Q: The target is Immunity protein 22 from Sphingobacteriaceae, or possibly one domain of it: MAEQRIHIWTGTSNKTDEQFYKYFDQSKFIKDYHRFKTDETYSRNAPDFNLRSQFSKAIDKQYDYDVDWITIYYSRKRMSIQAAIEELPIWNDQTEVEIYQACVSKGISTVNAILCYADEELKIDKPLENYNDMIYVGSFNISS

The starting minibinder is: GRPRRRKVQGGLERLGPDEFLLRFLVVDERHAALVEAALTARVPGLRVELESPAHPNFRFVRLSAAALAALSPLIEPRRDPNSRAHLIFYLDP

A: The structures and effects on binding are all computed predictions, presumably reasonable guesses but not measurements.

Q: What does Asp28Leu + Arg30Gln + Leu34Ala do to the binder? Arg30 and Leu34 rest against target Trp91, which Asp28 only grazes.

A: This mutant scores far below the start, with no reliable pose. Shortening Leu34 may uncover the tryptophan's ring, though no swap is isolated.

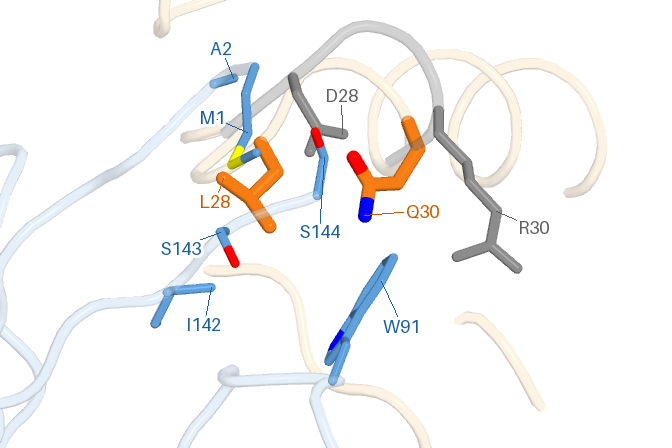
Asp28Leu and Arg30Gln near target Trp91 and Ser144, with old side chains gray, new ones orange and target residues blue. Throughout, dashed lines are the polar contacts of just the one model drawn; a bond that most other predictions lack is treated as absent in the text.

Q: And Asn57Tyr + Arg59Ile + Pro81Asn? Asn57 touches target Met1 and Trp69, Arg59 brushes Met1, and Pro81 meets target Phe24 and Asp25.

A: It is far inferior to the start by the score and cannot be placed confidently. Disturbing a strand and a contact loop together may be too much.

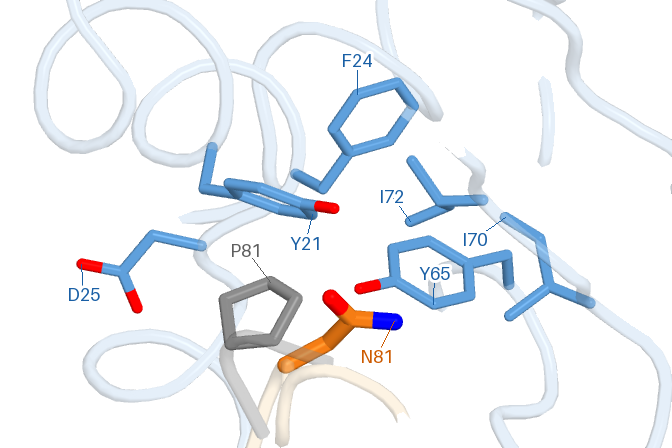
Pro81Asn near target Phe24 and Asp25.

Q: How about Asp28Leu + Arg30Leu + His31Asn? Helix residues Arg30 and His31 lie against target Trp91, with Asp28 at its fringe.

A: The mutant falls far below the start, and its pose is uncertain. Asparagine may be a poor substitute for histidine's ring against tryptophan.

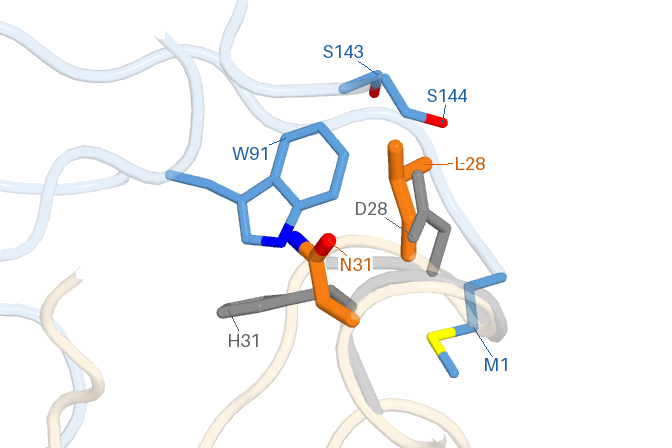
Asp28Leu and His31Asn, laid onto the earlier pose, near target Met1 and Trp91.

Q: What of Arg6Met + Leu21Phe + Arg79Tyr? Arg6 touches target Trp91 and pairs with Asp93 and Glu96. Arg79 meets target Asp17 and Tyr21, while Leu21 has no steady partner.

A: It scores far above the start and becomes the best design so far. Met6 keeps target Trp91 and Tyr79 keeps target Tyr21, without the old salt bridges. Binder Lys7 gains target Glu96 and the Leu88 backbone, and binder Arg23 gains target Asp66. Uncharged side chains may suit these aromatic partners, but the swaps share the credit.

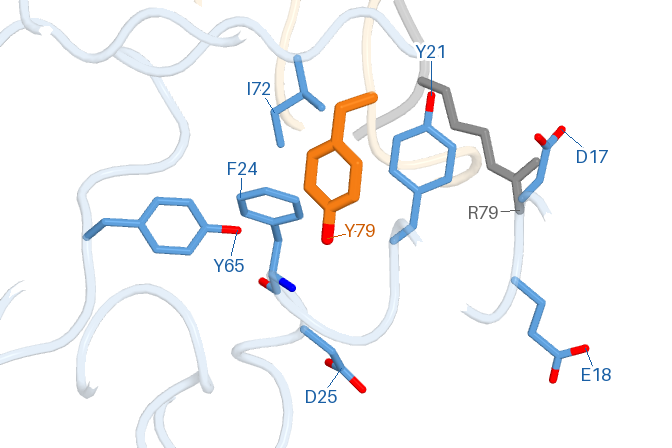
Arg79Tyr near target Asp17 and Tyr21.

Q: What about Met6Arg + Asn57Arg + Phe58Arg on that design? Met6 touches target Trp91, Asn57 target Met1 and the Ala2 backbone, and Phe58 target Trp69.

A: By the score, it is inferior. Arg6 regains target Asp93, Arg57 shifts to target Gln4, and Arg58 stays on target Trp69. Binder Lys7 and Arg23 lose their recent gains, which may explain the drop.

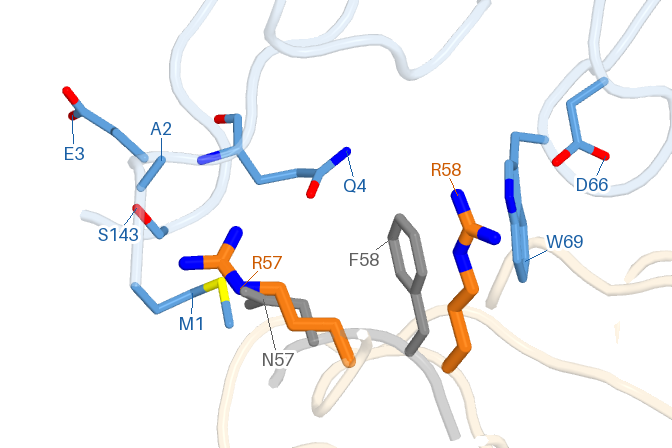
Asn57Arg and Phe58Arg near target Gln4 and Trp69.

Q: And Asp28Ser + Leu50Arg + Phe58Arg? Asp28 hydrogen-bonds to target Ser144, Leu50 has no steady contact, and Phe58 leans on target Trp69.

A: This mutant is superior by the score, so all three swaps carry forward. Arg58 keeps target Trp69 and adds a salt bridge to Asp66. Ser28 only skims target Met1, and Arg50 has no steady partner. Arginine plausibly suits an aromatic ring beside an acid, though the previous mutant shows it is no guarantee.

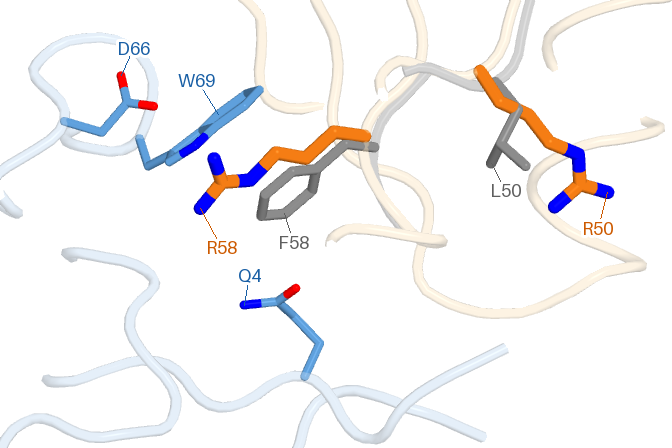
Phe58Arg and Leu50Arg, with target Asp66 and Trp69.

Q: How does Lys7Met + Phe24Leu + Arg58Ile fare? Lys7 hydrogen-bonds to the target backbone at Glu86 and Leu88. Binder Phe24 grazes target Trp69, and Arg58 meets target Asp66 and Trp69.

A: It scores far below the best design so far, without a dependable pose. The likely cost is that methionine and isoleucine side chains cannot supply those hydrogen bonds or the salt bridge.

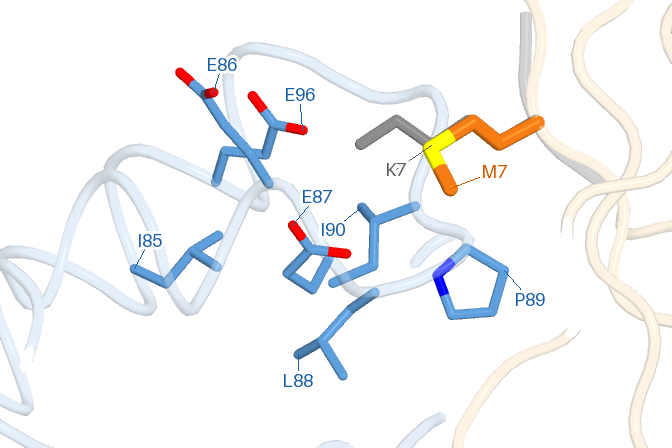
Lys7Met, laid onto the earlier pose, near target Glu86 and Leu88.

Q: What about Gln9Tyr + Pro56Ala + Asn57Leu? Gln9 hydrogen-bonds to target Thr71 and the backbone of Asp68 and Ile70. Pro56 and Asn57 touch the target's N-terminus.

A: The result is far inferior by the score, and no clear pose emerges. Bulky tyrosine probably cannot reproduce the bonds of glutamine's amide, which both donates and accepts.

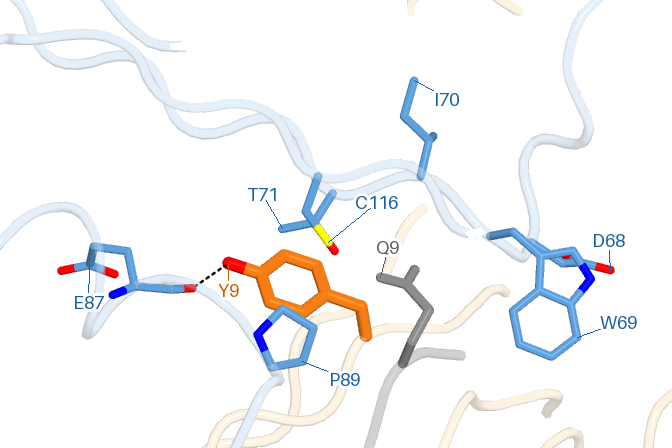
Gln9Tyr near target Asp68, Ile70 and Thr71.

Q: And Ser28Asp + Asn57Arg + Asn82Asp? Ser28 skims target Met1, Asn57 holds target Met1 and Ala2, and Asn82 touches target Ile30.

A: This one scores far below the best design so far. Asp28 reaches target Ser144 and Arg57 keeps the old partners, but Asp82 loses steady contact. Binder Val26, Val27 and Glu29 lose contacts at the target's N-terminus, so looser packing there may contribute.

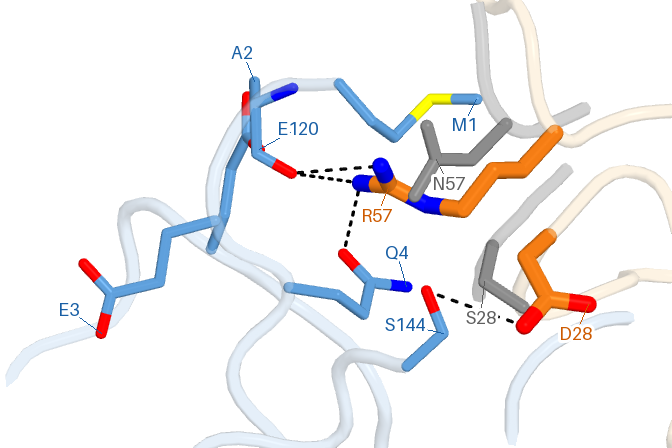
Asn57Arg and Ser28Asp near target Met1, Ala2 and Ser144.

Q: What happens with Leu25Ile + Arg59Glu + Ile88Lys? Leu25 sits against target Gln4 and Trp69, Arg59 brushes target Met1, and Ile88 covers target Pro89.

A: By the score, it is far inferior. Ile25 meets target Asp68 and Trp69, Glu59 stays peripheral, and Lys88 leaves the proline. Binder Arg23 also loses target Asp66. Branching at 25 may disturb its neighbors, and lysine seems ill suited to a nonpolar contact.

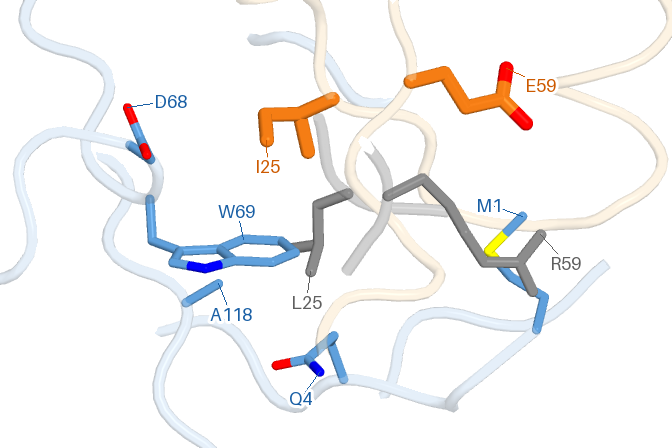
Leu25Ile and Arg59Glu near target Met1, Asp68 and Trp69.

Q: How about Arg4Ala + Arg59Glu + Asn82Tyr? Arg4 pairs with target Asp93, Arg59 grazes target Met1, and Asn82 touches target Ile30.

A: It scores about level with the best design so far and is not kept. Ala4 loses contact, Glu59 remains marginal, and Tyr82 lies against target Tyr21 and Asp25. The salt bridge looks dispensable, unless the tyrosine compensates.

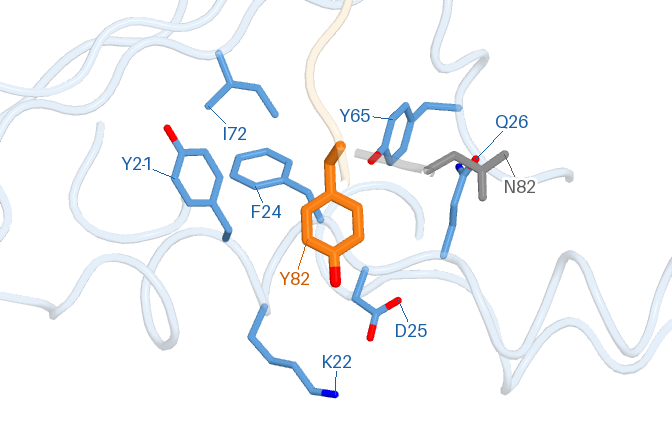
Asn82Tyr near target Tyr21 and Asp25, with the old binder laid onto the new pose.

Q: And Arg2Asn + Arg23His + Ser28Phe? Arg2 pairs with target Glu86, Arg23 bridges target Asp66 and Asp68 while touching Trp69, and Ser28 skims target Met1.

A: The mutant scores far below the best design so far, with no trustworthy placement. Histidine, shorter and mostly neutral, probably cannot span those aspartates.

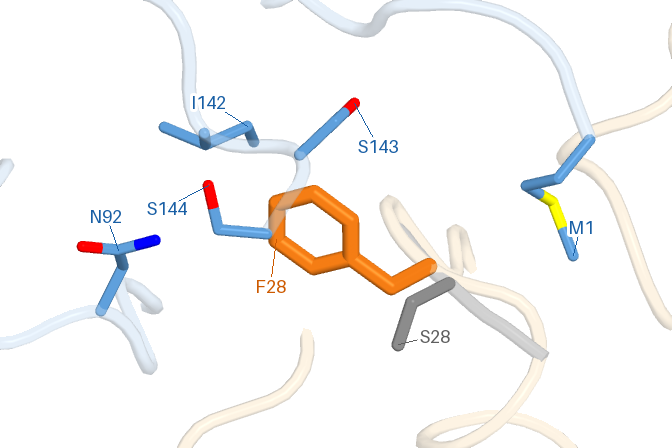
Ser28Phe, laid onto the earlier pose, near target Met1 and Ser144.

Q: What of Arg4Tyr + Leu34Tyr + Asn82Leu? The old residues contact target Asp93, Trp91 and Ile30, respectively.

A: It is far inferior by the score. Tyr4 has no steady partner, Tyr34 stays on target Trp91, and Leu82 moves to target Gln26. Binder Arg78 slips off target Thr71. These changes do not clearly explain so large a drop.

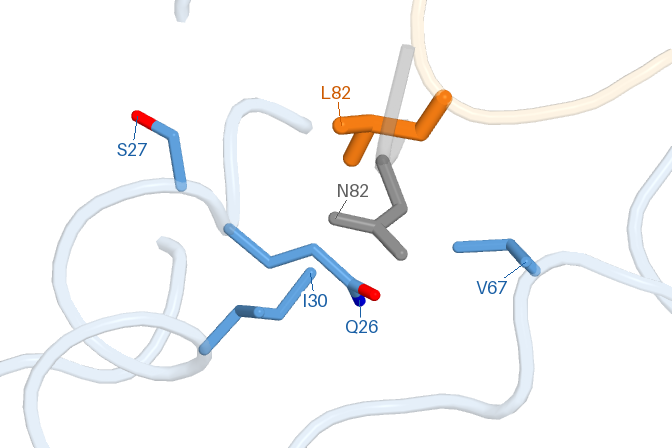
Asn82Leu near target Gln26 and Ile30.

Q: What does Lys7Phe + Gln9Arg + Tyr79Met do? All three old residues hydrogen-bond to the target backbone: Lys7 at Glu86 and Leu88, Gln9 at Asp68 and Ile70, and Tyr79 at Tyr21.

A: It lands far below the best design so far, its pose unresolved. Backbone bonds demand precise reach and geometry, which these replacements probably lack.

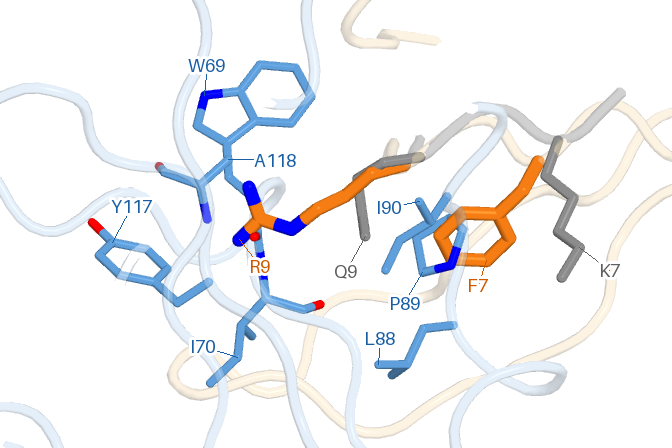
Gln9Arg and Lys7Phe, laid onto the earlier pose, near target Ile70, Leu88 and Pro89.

Q: And Arg23Glu + Arg78Val + Ile88Val? Arg23 pairs with target Asp66 and Asp68, Arg78 meets target Glu87, Thr71 and Tyr73, and Ile88 covers target Pro89.

A: By the score this is far inferior, and no reliable complex is predicted. Glutamate would likely repel the aspartates, while the valines shorten the binder's reach.

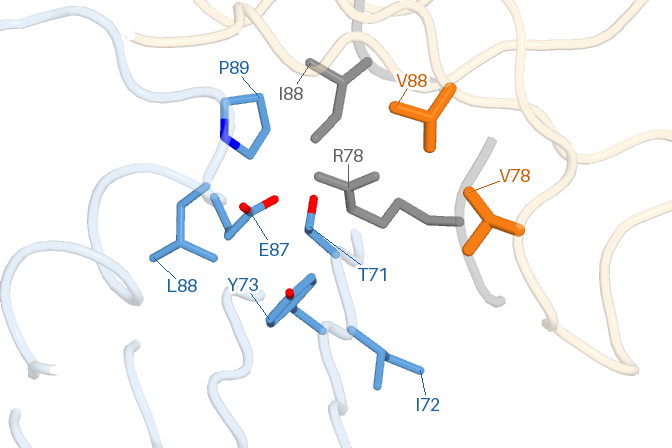
Arg78Val and Ile88Val near target Thr71, Glu87 and Pro89.

Q: How does Arg23Ser + His31Ile + His86Asn fare? Arg23 holds those same aspartates, His31 touches target Trp91, and His86 touches target Asp68.

A: It scores far below the best design so far and lacks a convincing pose. Every replacement of Arg23 accompanies a large drop, suggesting its charge and length matter, though it never changes alone.

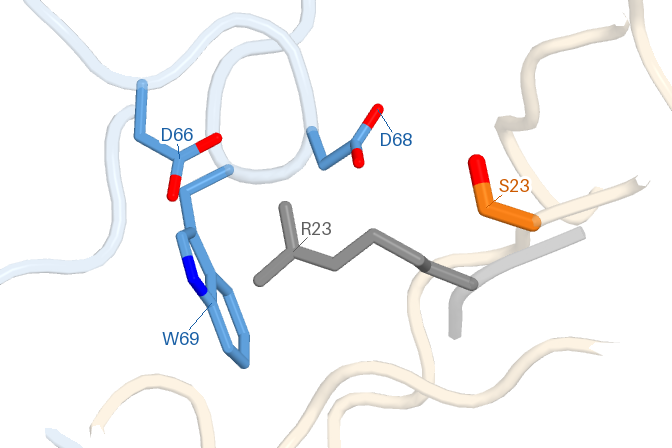
Arg23Ser near target Asp66, Asp68 and Trp69.

Q: What about Arg4Gly + Leu25Val + Ile88Met? Arg4 pairs with target Asp93, Leu25 meets target Gln4 and Trp69, and Ile88 rests on target Pro89.

A: This mutant is far inferior by the score, with an uncertain placement. Since an earlier mutant tolerates losing Arg4, altered nonpolar shapes at 25 and 88 are the likelier cause.

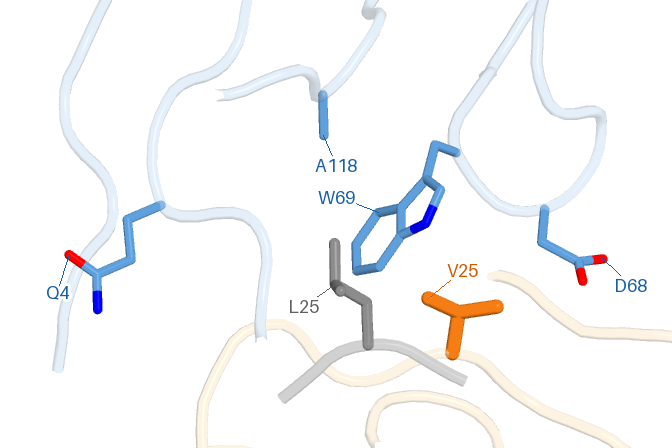
Leu25Val near target Gln4 and Trp69.

Q: Which design is best overall?

A: The one carrying Arg6Met + Leu21Phe + Arg79Tyr and Asp28Ser + Leu50Arg + Phe58Arg. It scores far above the start, with a confidently predicted interface: GRPRRMKVQGGLERLGPDEFFLRFLVVSERHAALVEAALTARVPGLRVERESPAHPNRRFVRLSAAALAALSPLIEPRYDPNSRAHLIFYLDP

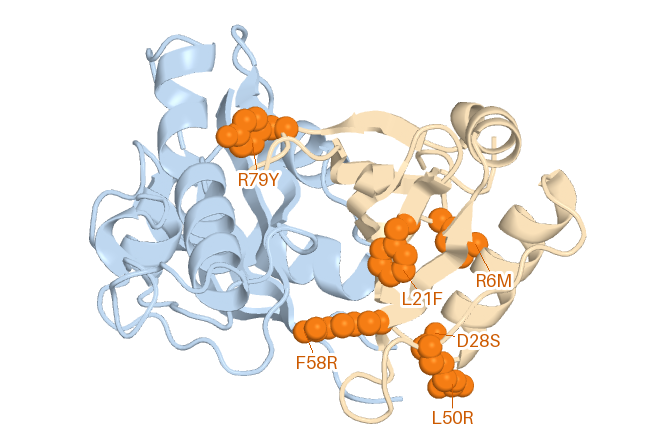
The whole final complex, with the target pale blue, the binder pale orange and side chains that differ from the start as orange spheres.

Q: What does this target want from a binder?

A: The predictions favor long, positive side chains at its acidic patches: binder Arg23 and Arg58 at the patch formed by target Asp66, Asp68 and Trp69, and binder Arg78 at target Glu87. They also favor hydrogen bonds to the target backbone from binder Lys7, Gln9, Asn57 and Tyr79. Close packing completes the interface, with binder Met6, His31 and Leu34 around target Trp91, Leu25 on target Trp69, and Ile88 on target Pro89.

Because the swaps come in groups, each position's role is an inference. Binder positions 4, 59 and 82 tolerate change in one combination, though not in others. The predictions argue against removing the charge at 23, replacing the hydrogen-bonding residues at 7, 9 and 57, or reshaping the side chains at 25, 31, 34 and 88.